# Designing a nanobody against flavodoxin

The target is flavodoxin from Gammaproteobacteria: MSKIGLFYGTYTGITGAVAEKIARELGHDNVELHNISTDGHLMNNYNNLIIGTSTWSIGELQEDWNEFMPQLQEMDFNGKTVALFGTGDQYGYPDTFLDGMGMLYETFQFRGARFIGFWPTVGYDFTSPLPLLDHDHFVGLAIDEDNQPELTDIRIKEWCKLLRPGFGL

The starting nanobody, numbered sequentially: QVQLVESGGGLVQAEGSLRLSCLVSGDTLDFSFMGWYRQAPGKQREFVARIWATGSPLYADSVRGRFTISKDNSKKTLYLQMGSLQPEDTAVYYCRLGFYRSYWGQGTQVTVSS

Predicted structure:
Amino acid sequence: MSKIGLFYGTYTGITGAVAEKIARELGHDNVELHNISTDGHLMNNYNNLIIGTSTWSIGELQEDWNEFMPQLQEMDFNGKTVALFGTGDQYGYPDTFLDGMGMLYETFQFRGARFIGFWPTVGYDFTSPLPLLDHDHFVGLAIDEDNQPELTDIRIKEWCKLLRPGFGL
Amino acid sequence: QVQLVESGGGLVQAEGSLRLSCLVSGDTLDFSFMGWYRQAPGKQREFVARIWATGSPLYADSVRGRFTISKDNSKKTLYLQMGSLQPEDTAVYYCRLGFYRSYWGQGTQVTVSS
């Protein structure tokens, strides 16, 4: 059974803390945590991936992910399964909420990834169309520690339940 | 380099229809994000519609039910079918290719008279 590679980019630590919670929920024997700033080159070692990012400032991709993008855009993800999560502030930045996750969705999809873990938009209040798969789903798990921190643990638990079949768990 | 050329704009009466086209040329056409934006005089550019490479469309609330986005990969063309047009749809319409690194067309004017 192949391990899940979880790669995250974080500036303030929020995304890293969410990554730790996801790994704990799926089981530390199943998930290997990697900060993209140092470990991005290991991504090819995994057929099952969880990819996490914050949205920086007014809609920019998180800095470490942005630095890795030239390498990412040359990689092949055909045959690989990817789940995304994003952290953001839907009330402070409703028009760019989770745009970074949307940018990663585009990049991995262009490189051939199969996606699991699309997440309902119910319970969020934002205006950006860019992290959306369709009117009813984000392209991945949406986390808002600034405005809805009390929902993070249950959202992670329910999301990880959705992921388990696609990762052979 | 990728180039985008919009066409199909013009003057139309309220309740009329137009079909915009965006011809894509250049080194690659394999972008997952393909979309339309518009900018009315004195306003910021706003989202109209987007389609993922998978064919999944999304629309701004103001155009949902009236506009349809589609693509034809063999013709390297993105389309926007606009129906039930109103004066508030008057704008320059821009084609966008790519989300992370975006390419933009020059725009095509749509004017809806009352």

All structures and binding outcomes here are computed predictions, not measurements.

## The binder's CDR1 and CDR3

Problem: What consequence do the binder edits F31->I and R101->K have for predicted binding?

Solution: It weakens. Position 31 grazes target F110 either way, and neither residue at 101 makes steady contact. Binder D30 gains a salt bridge to target R111, so the contacts leave the decline unexplained.

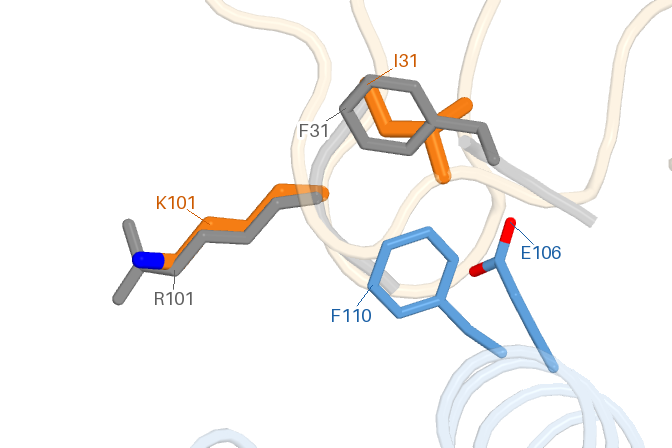
F31->I and R101->K with target E106 and F110; old side chains are gray, new ones orange and target residues blue. The close-ups each come from a single predicted structure, whose polar contacts are dashed; the text follows the consensus of the predictions, so the two can differ.

Problem: True or false: F33->I, Y100->G and R101->K would outperform the best design so far.

Solution: False; predicted binding is far worse, with no reliable pose. Binder F33 rested on target L130, while binder Y100 packed against target L61, M69 and M103 and hydrogen-bonded to N66. No single edit can be blamed.

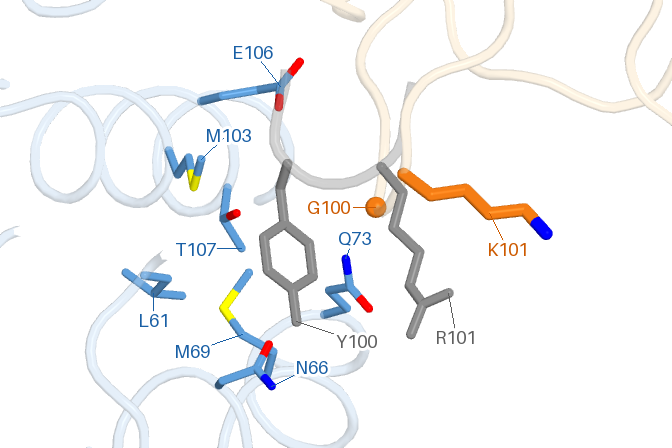
Y100->G and R101->K, overlaid on the earlier pose, with target L61, N66 and M103.

Problem: Are F31->I and Y100->G expected to increase affinity?

Solution: No; a large decrease is expected, and docking is uncertain. F31->I still allowed a pose in the first trial, so losing the tyrosine's packing probably hurts in this setting.

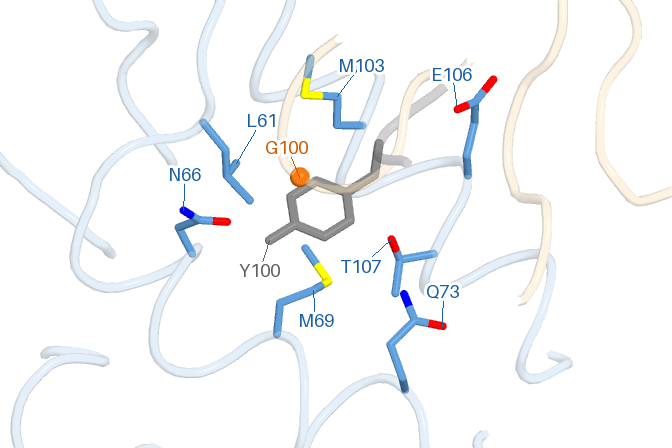
Y100->G with target L61, N66, M69 and M103.

## Contacts along the target helix

Problem: How do D30->Q and T54->S affect predicted binding?

Solution: It becomes much weaker, with no dependable pose. Binder D30 lay against target F110, and binder T54 only brushed target Q109. These modest contacts hardly explain the drop.

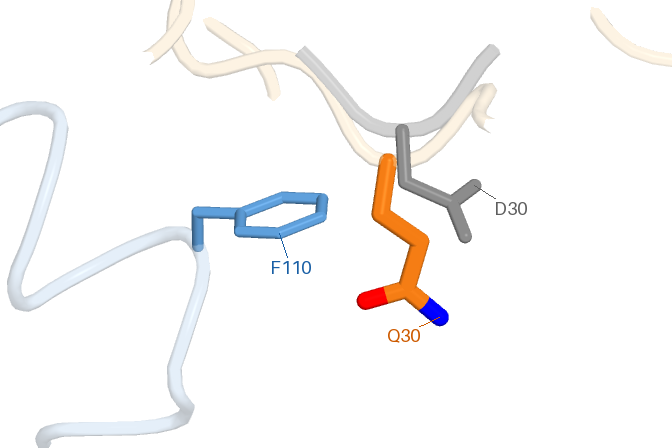
D30->Q, overlaid on the earlier pose, with target F110.

Problem: True or false: D30->E, F33->Y and F99->W would beat the best design so far.

Solution: False; the variant is predicted to underperform. Binder E30 only skims target F110, Y33 loses the backbone hydrogen bond to target E106, and W99 loses target D99 and G102. The larger side chains may fit less snugly.

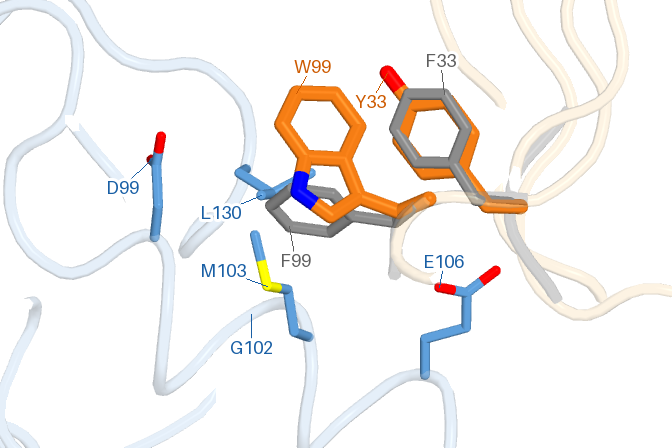
F99->W and F33->Y with target D99, G102, M103, E106 and L130.

Problem: Should S32->K, F33->K and Y100->M raise affinity?

Solution: No; a steep fall is expected, with no convincing pose. Binder S32 hydrogen-bonded to target Q109 and the E106 backbone. Long, charged lysines may suit neither that close fit nor greasy target L130, though Y100's ring disappears too.

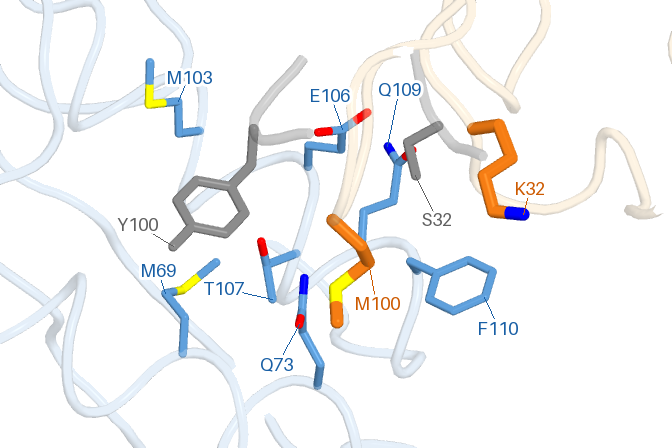
Y100->M and S32->K, overlaid on the earlier pose, with target M103, E106 and Q109.

## The target's loop and neighboring helix

Problem: What do W52->Y, L58->M and F99->Y do to predicted binding?

Solution: It weakens greatly, and placement is uncertain. Binder W52 spanned target Y105, E106 and L133 and hydrogen-bonded to the L132 backbone. Binder L58 lay along that loop, and F99 against target M103. Even conservative swaps can alter shape and hydrogen-bond reach.

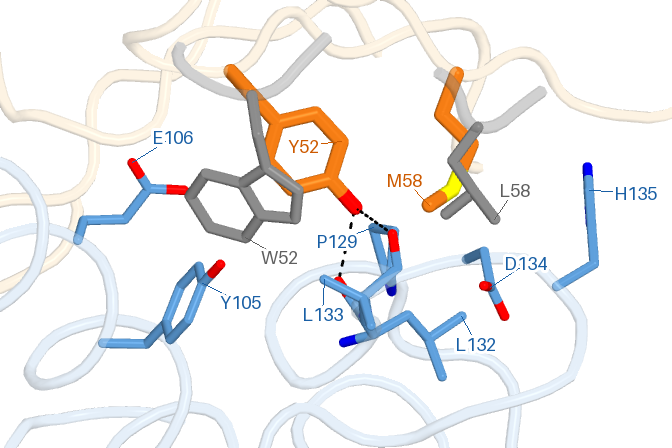
W52->Y and L58->M with target Y105, E106, L132 and H135.

Problem: True or false: T54->Q, S56->D and Y100->R would outperform the best design so far.

Solution: False; predicted binding is far poorer, without a trustworthy pose. Binder S56 hydrogen-bonded to the target L133 backbone, and aspartate lacks its donor hydroxyl. Arginine also brings charge where binder Y100 met target methionines. Either could contribute.

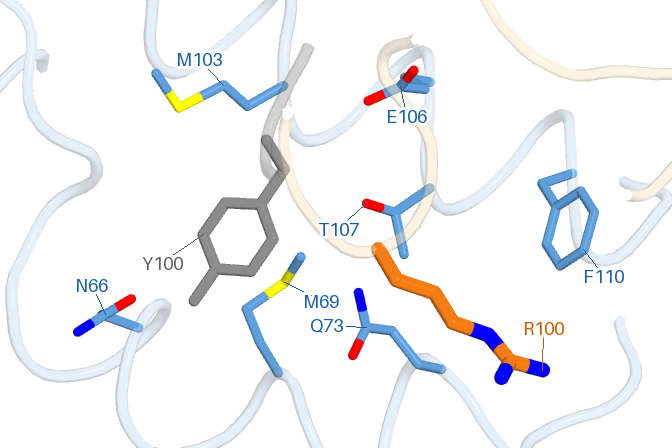
Y100->R, overlaid on the earlier pose, with target N66, M69 and M103.

Problem: Are S32->A, F33->V and G98->A expected to increase affinity?

Solution: No; a large decrease is expected. Binder V33 and A98 both pack against target L130, but A32 loses serine's hydrogen bonds, and binder W52 and S56 lose theirs to the target loop. A new salt bridge from binder R96 to target D99 apparently cannot compensate.

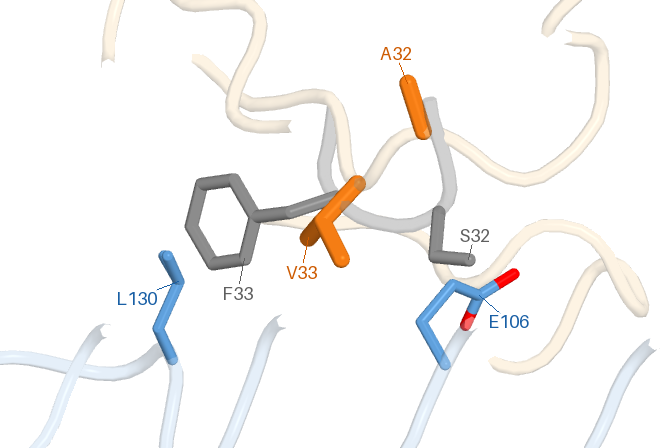
S32->A and F33->V with target E106 and L130, the old binder overlaid on the new pose.

Problem: What consequence do W52->R, G98->A and Y100->G have for predicted binding?

Solution: It strengthens, and all three edits carry forward. The pose shifts. Binder R52 keeps tryptophan's packing on target Y105 and E106, adds a salt bridge to E106, and hydrogen-bonds to the backbones of both L130 and L132. Arginine's positive, donor-rich tip suits this cluster of acceptors.

Binder A98 meets target M103, and G100 bonds backbone to backbone with target strand residue L61. Y100->G featured in two poor variants, so its effect probably depends on its partners; no edit earns sole credit.

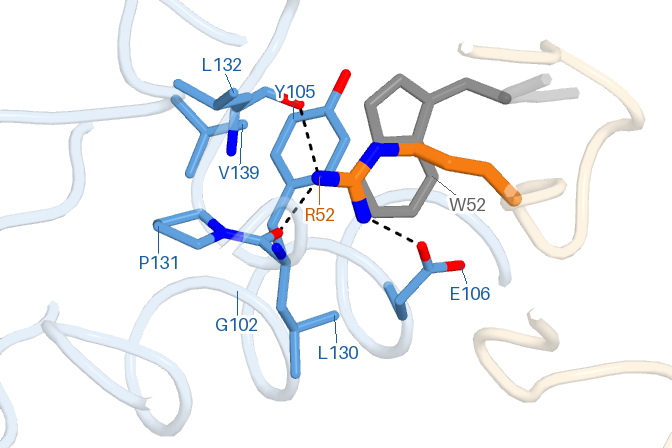
W52->R with target Y105, E106, L130 and L132.

Problem: True or false: R52->D, G100->P and R101->Y would beat the best design so far.

Solution: False; predicted binding is far worse, with no settled pose. Aspartate could repel target E106, and proline lacks a backbone NH and may disturb the pairing with target L61. Binder R101, which lay against target E60, is also replaced.

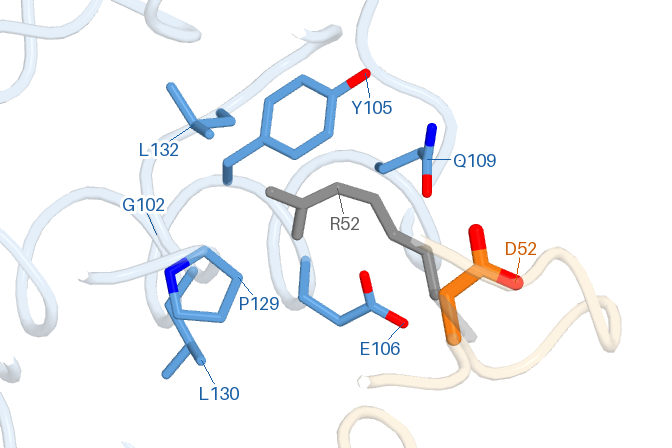
R52->D with target E106, L130 and L132.

## Around the target's Q73 and E106

Problem: Are F31->Y and F99->L expected to improve affinity?

Solution: No; little change is expected, and neither is kept. Binder Y31 retains target F110 but loses Q73, while L99 only grazes target M69 and Q73, where phenylalanine packed. Those contacts seem to have some slack.

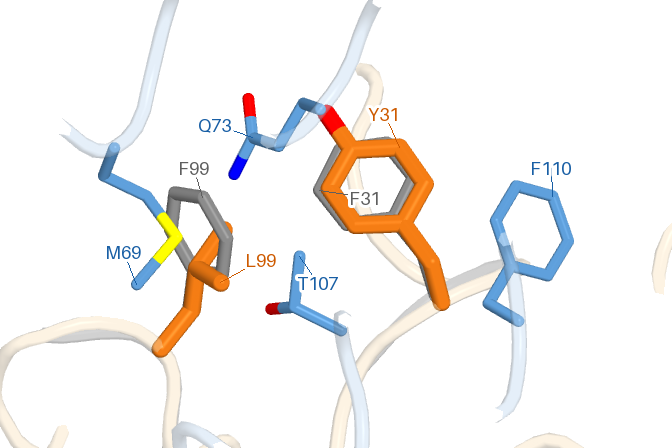
F99->L and F31->Y with target M69, Q73 and F110.

Problem: How do A53->M, T54->N and G100->D affect predicted binding?

Solution: It weakens sharply, and no clear pose emerges. Binder A53's backbone bonded to target E106, T54 to Q109, and G100 to L61. Added bulk at 53 or 100 might crowd these close approaches.

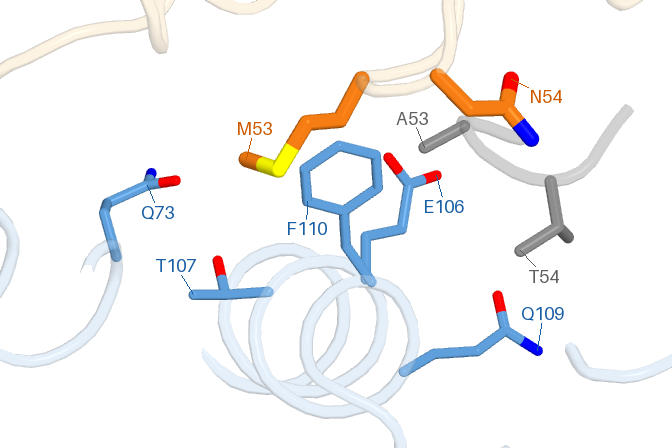
A53->M and T54->N with target E106 and Q109.

Problem: True or false: F33->L, F99->D and R101->I would outperform the best design so far.

Solution: False; it is predicted to fall far behind, with uncertain docking. Binder F33 covered target E106, P129 and L130. Aspartate at 99 would bring charge beside target M69, and isoleucine removes a positive neighbor of target E60; their effects cannot be separated.

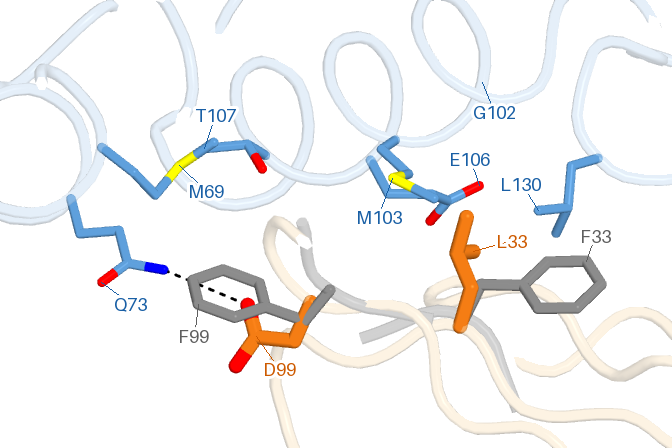
F33->L and F99->D with target M69, Q73, E106 and L130.

## CDR2 and its flanking loops

Problem: Should R50->E, R52->Y and L58->Y increase affinity?

Solution: No; a large decrease is expected, with no reliable pose. Both binder arginines hydrogen-bonded to the target loop's backbone, and L58 nestled against target L132, D134 and H135. Glutamate cannot donate such bonds, and tyrosine cannot form a salt bridge to target E106.

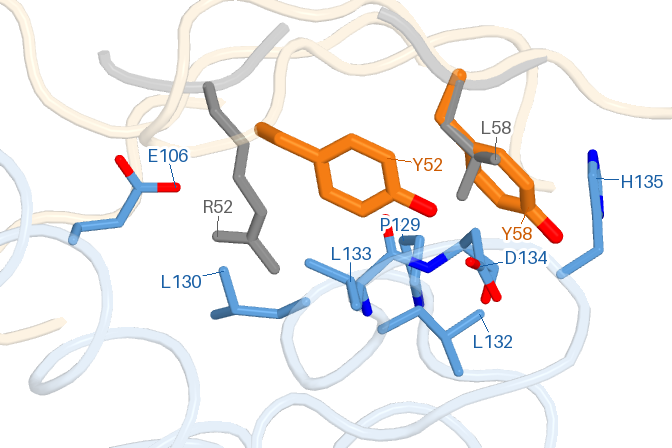
R52->Y and L58->Y, overlaid on the earlier pose, with target E106, L132 and H135.

Problem: What do F99->Y and G100->Y do to predicted binding?

Solution: It weakens. Binder Y99 adds a hydrogen bond to target Q73, while Y100 keeps the backbone bond to target L61 and packs against L61 and N66. These richer contacts do not explain the decline.

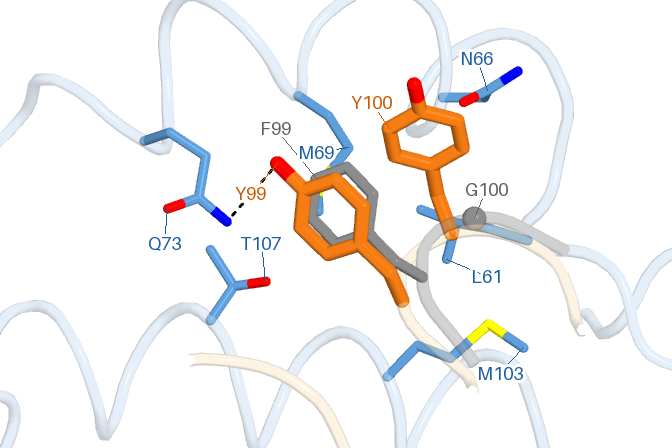
G100->Y and F99->Y with target L61, N66 and Q73.

Problem: True or false: F33->I and A53->S would beat the best design so far.

Solution: True; it is predicted to outperform it, and both edits carry forward. Binder S53 keeps its backbone bond to target E106 and adds a side-chain bond, a natural role for a small hydroxyl beside a carboxylate. Binder I33 releases target P129 but holds E106 and L130, and binder R96 now reaches L130 too. The extra bond plausibly helps, although neither edit is tested alone.

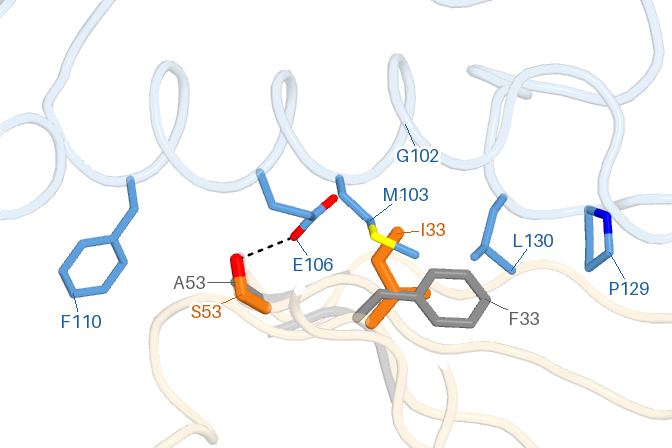
F33->I and A53->S with target E106, P129 and L130.

Problem: Are F31->W, S32->R and L58->S expected to increase affinity?

Solution: No; a large decrease is expected. Binder W31 keeps target F110 but loses Q73 and T107, and R32 merely brushes Q73. Binder S58 lets go of the target loop, and R52 loses its bond to target L130. Reduced packing probably outweighs a new salt bridge from binder R101 to target E63.

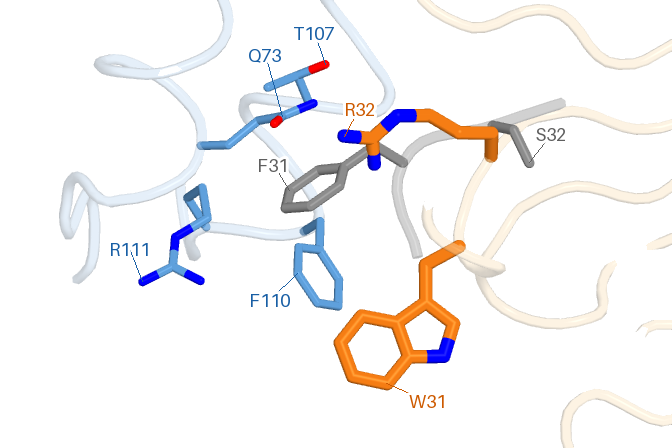
F31->W and S32->R with target Q73, T107 and F110.

## What the target wants

The best design overall carries F33->I, W52->R, A53->S, G98->A and Y100->G. It is predicted to bind far better than the start, with a confidently modelled interface.

Its sequence: QVQLVESGGGLVQAEGSLRLSCLVSGDTLDFSIMGWYRQAPGKQREFVARIRSTGSPLYADSVRGRFTISKDNSKKTLYLQMGSLQPEDTAVYYCRLAFGRSYWGQGTQVTVSS

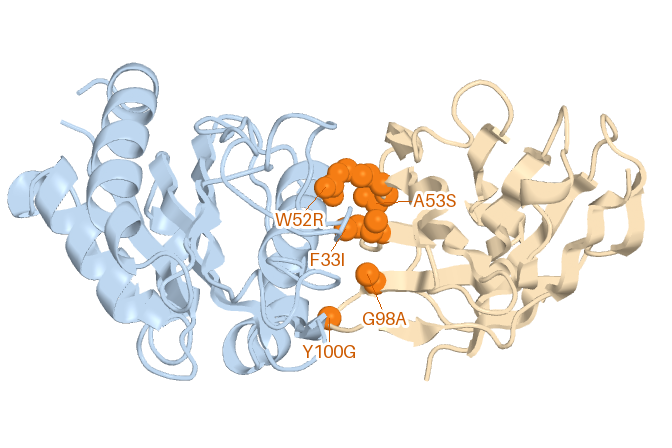
The final complex, with the target pale blue, the binder pale orange and changed side chains as orange spheres.

The predictions favor surrounding target E106 with hydrogen-bond donors: binder R52, which also ties into the target loop's backbone, and a small hydroxyl at 53. Nearby, binder T54 bonds to target Q109, and binder R96 pairs with target D99.

They also favor nonpolar packing: an aromatic at binder 31 against target F110, compact I33 and A98 against target L130, and L58 along the loop to target H135. Binder 99 accepts phenylalanine or leucine in the final pose, where glycine at 100 suits backbone pairing with target L61.

Changes to avoid, judging from combined edits, include acids at binder 50, 52 or 99, long basic side chains at 32, and replacing L58. Added contacts alone do not guarantee better predicted binding.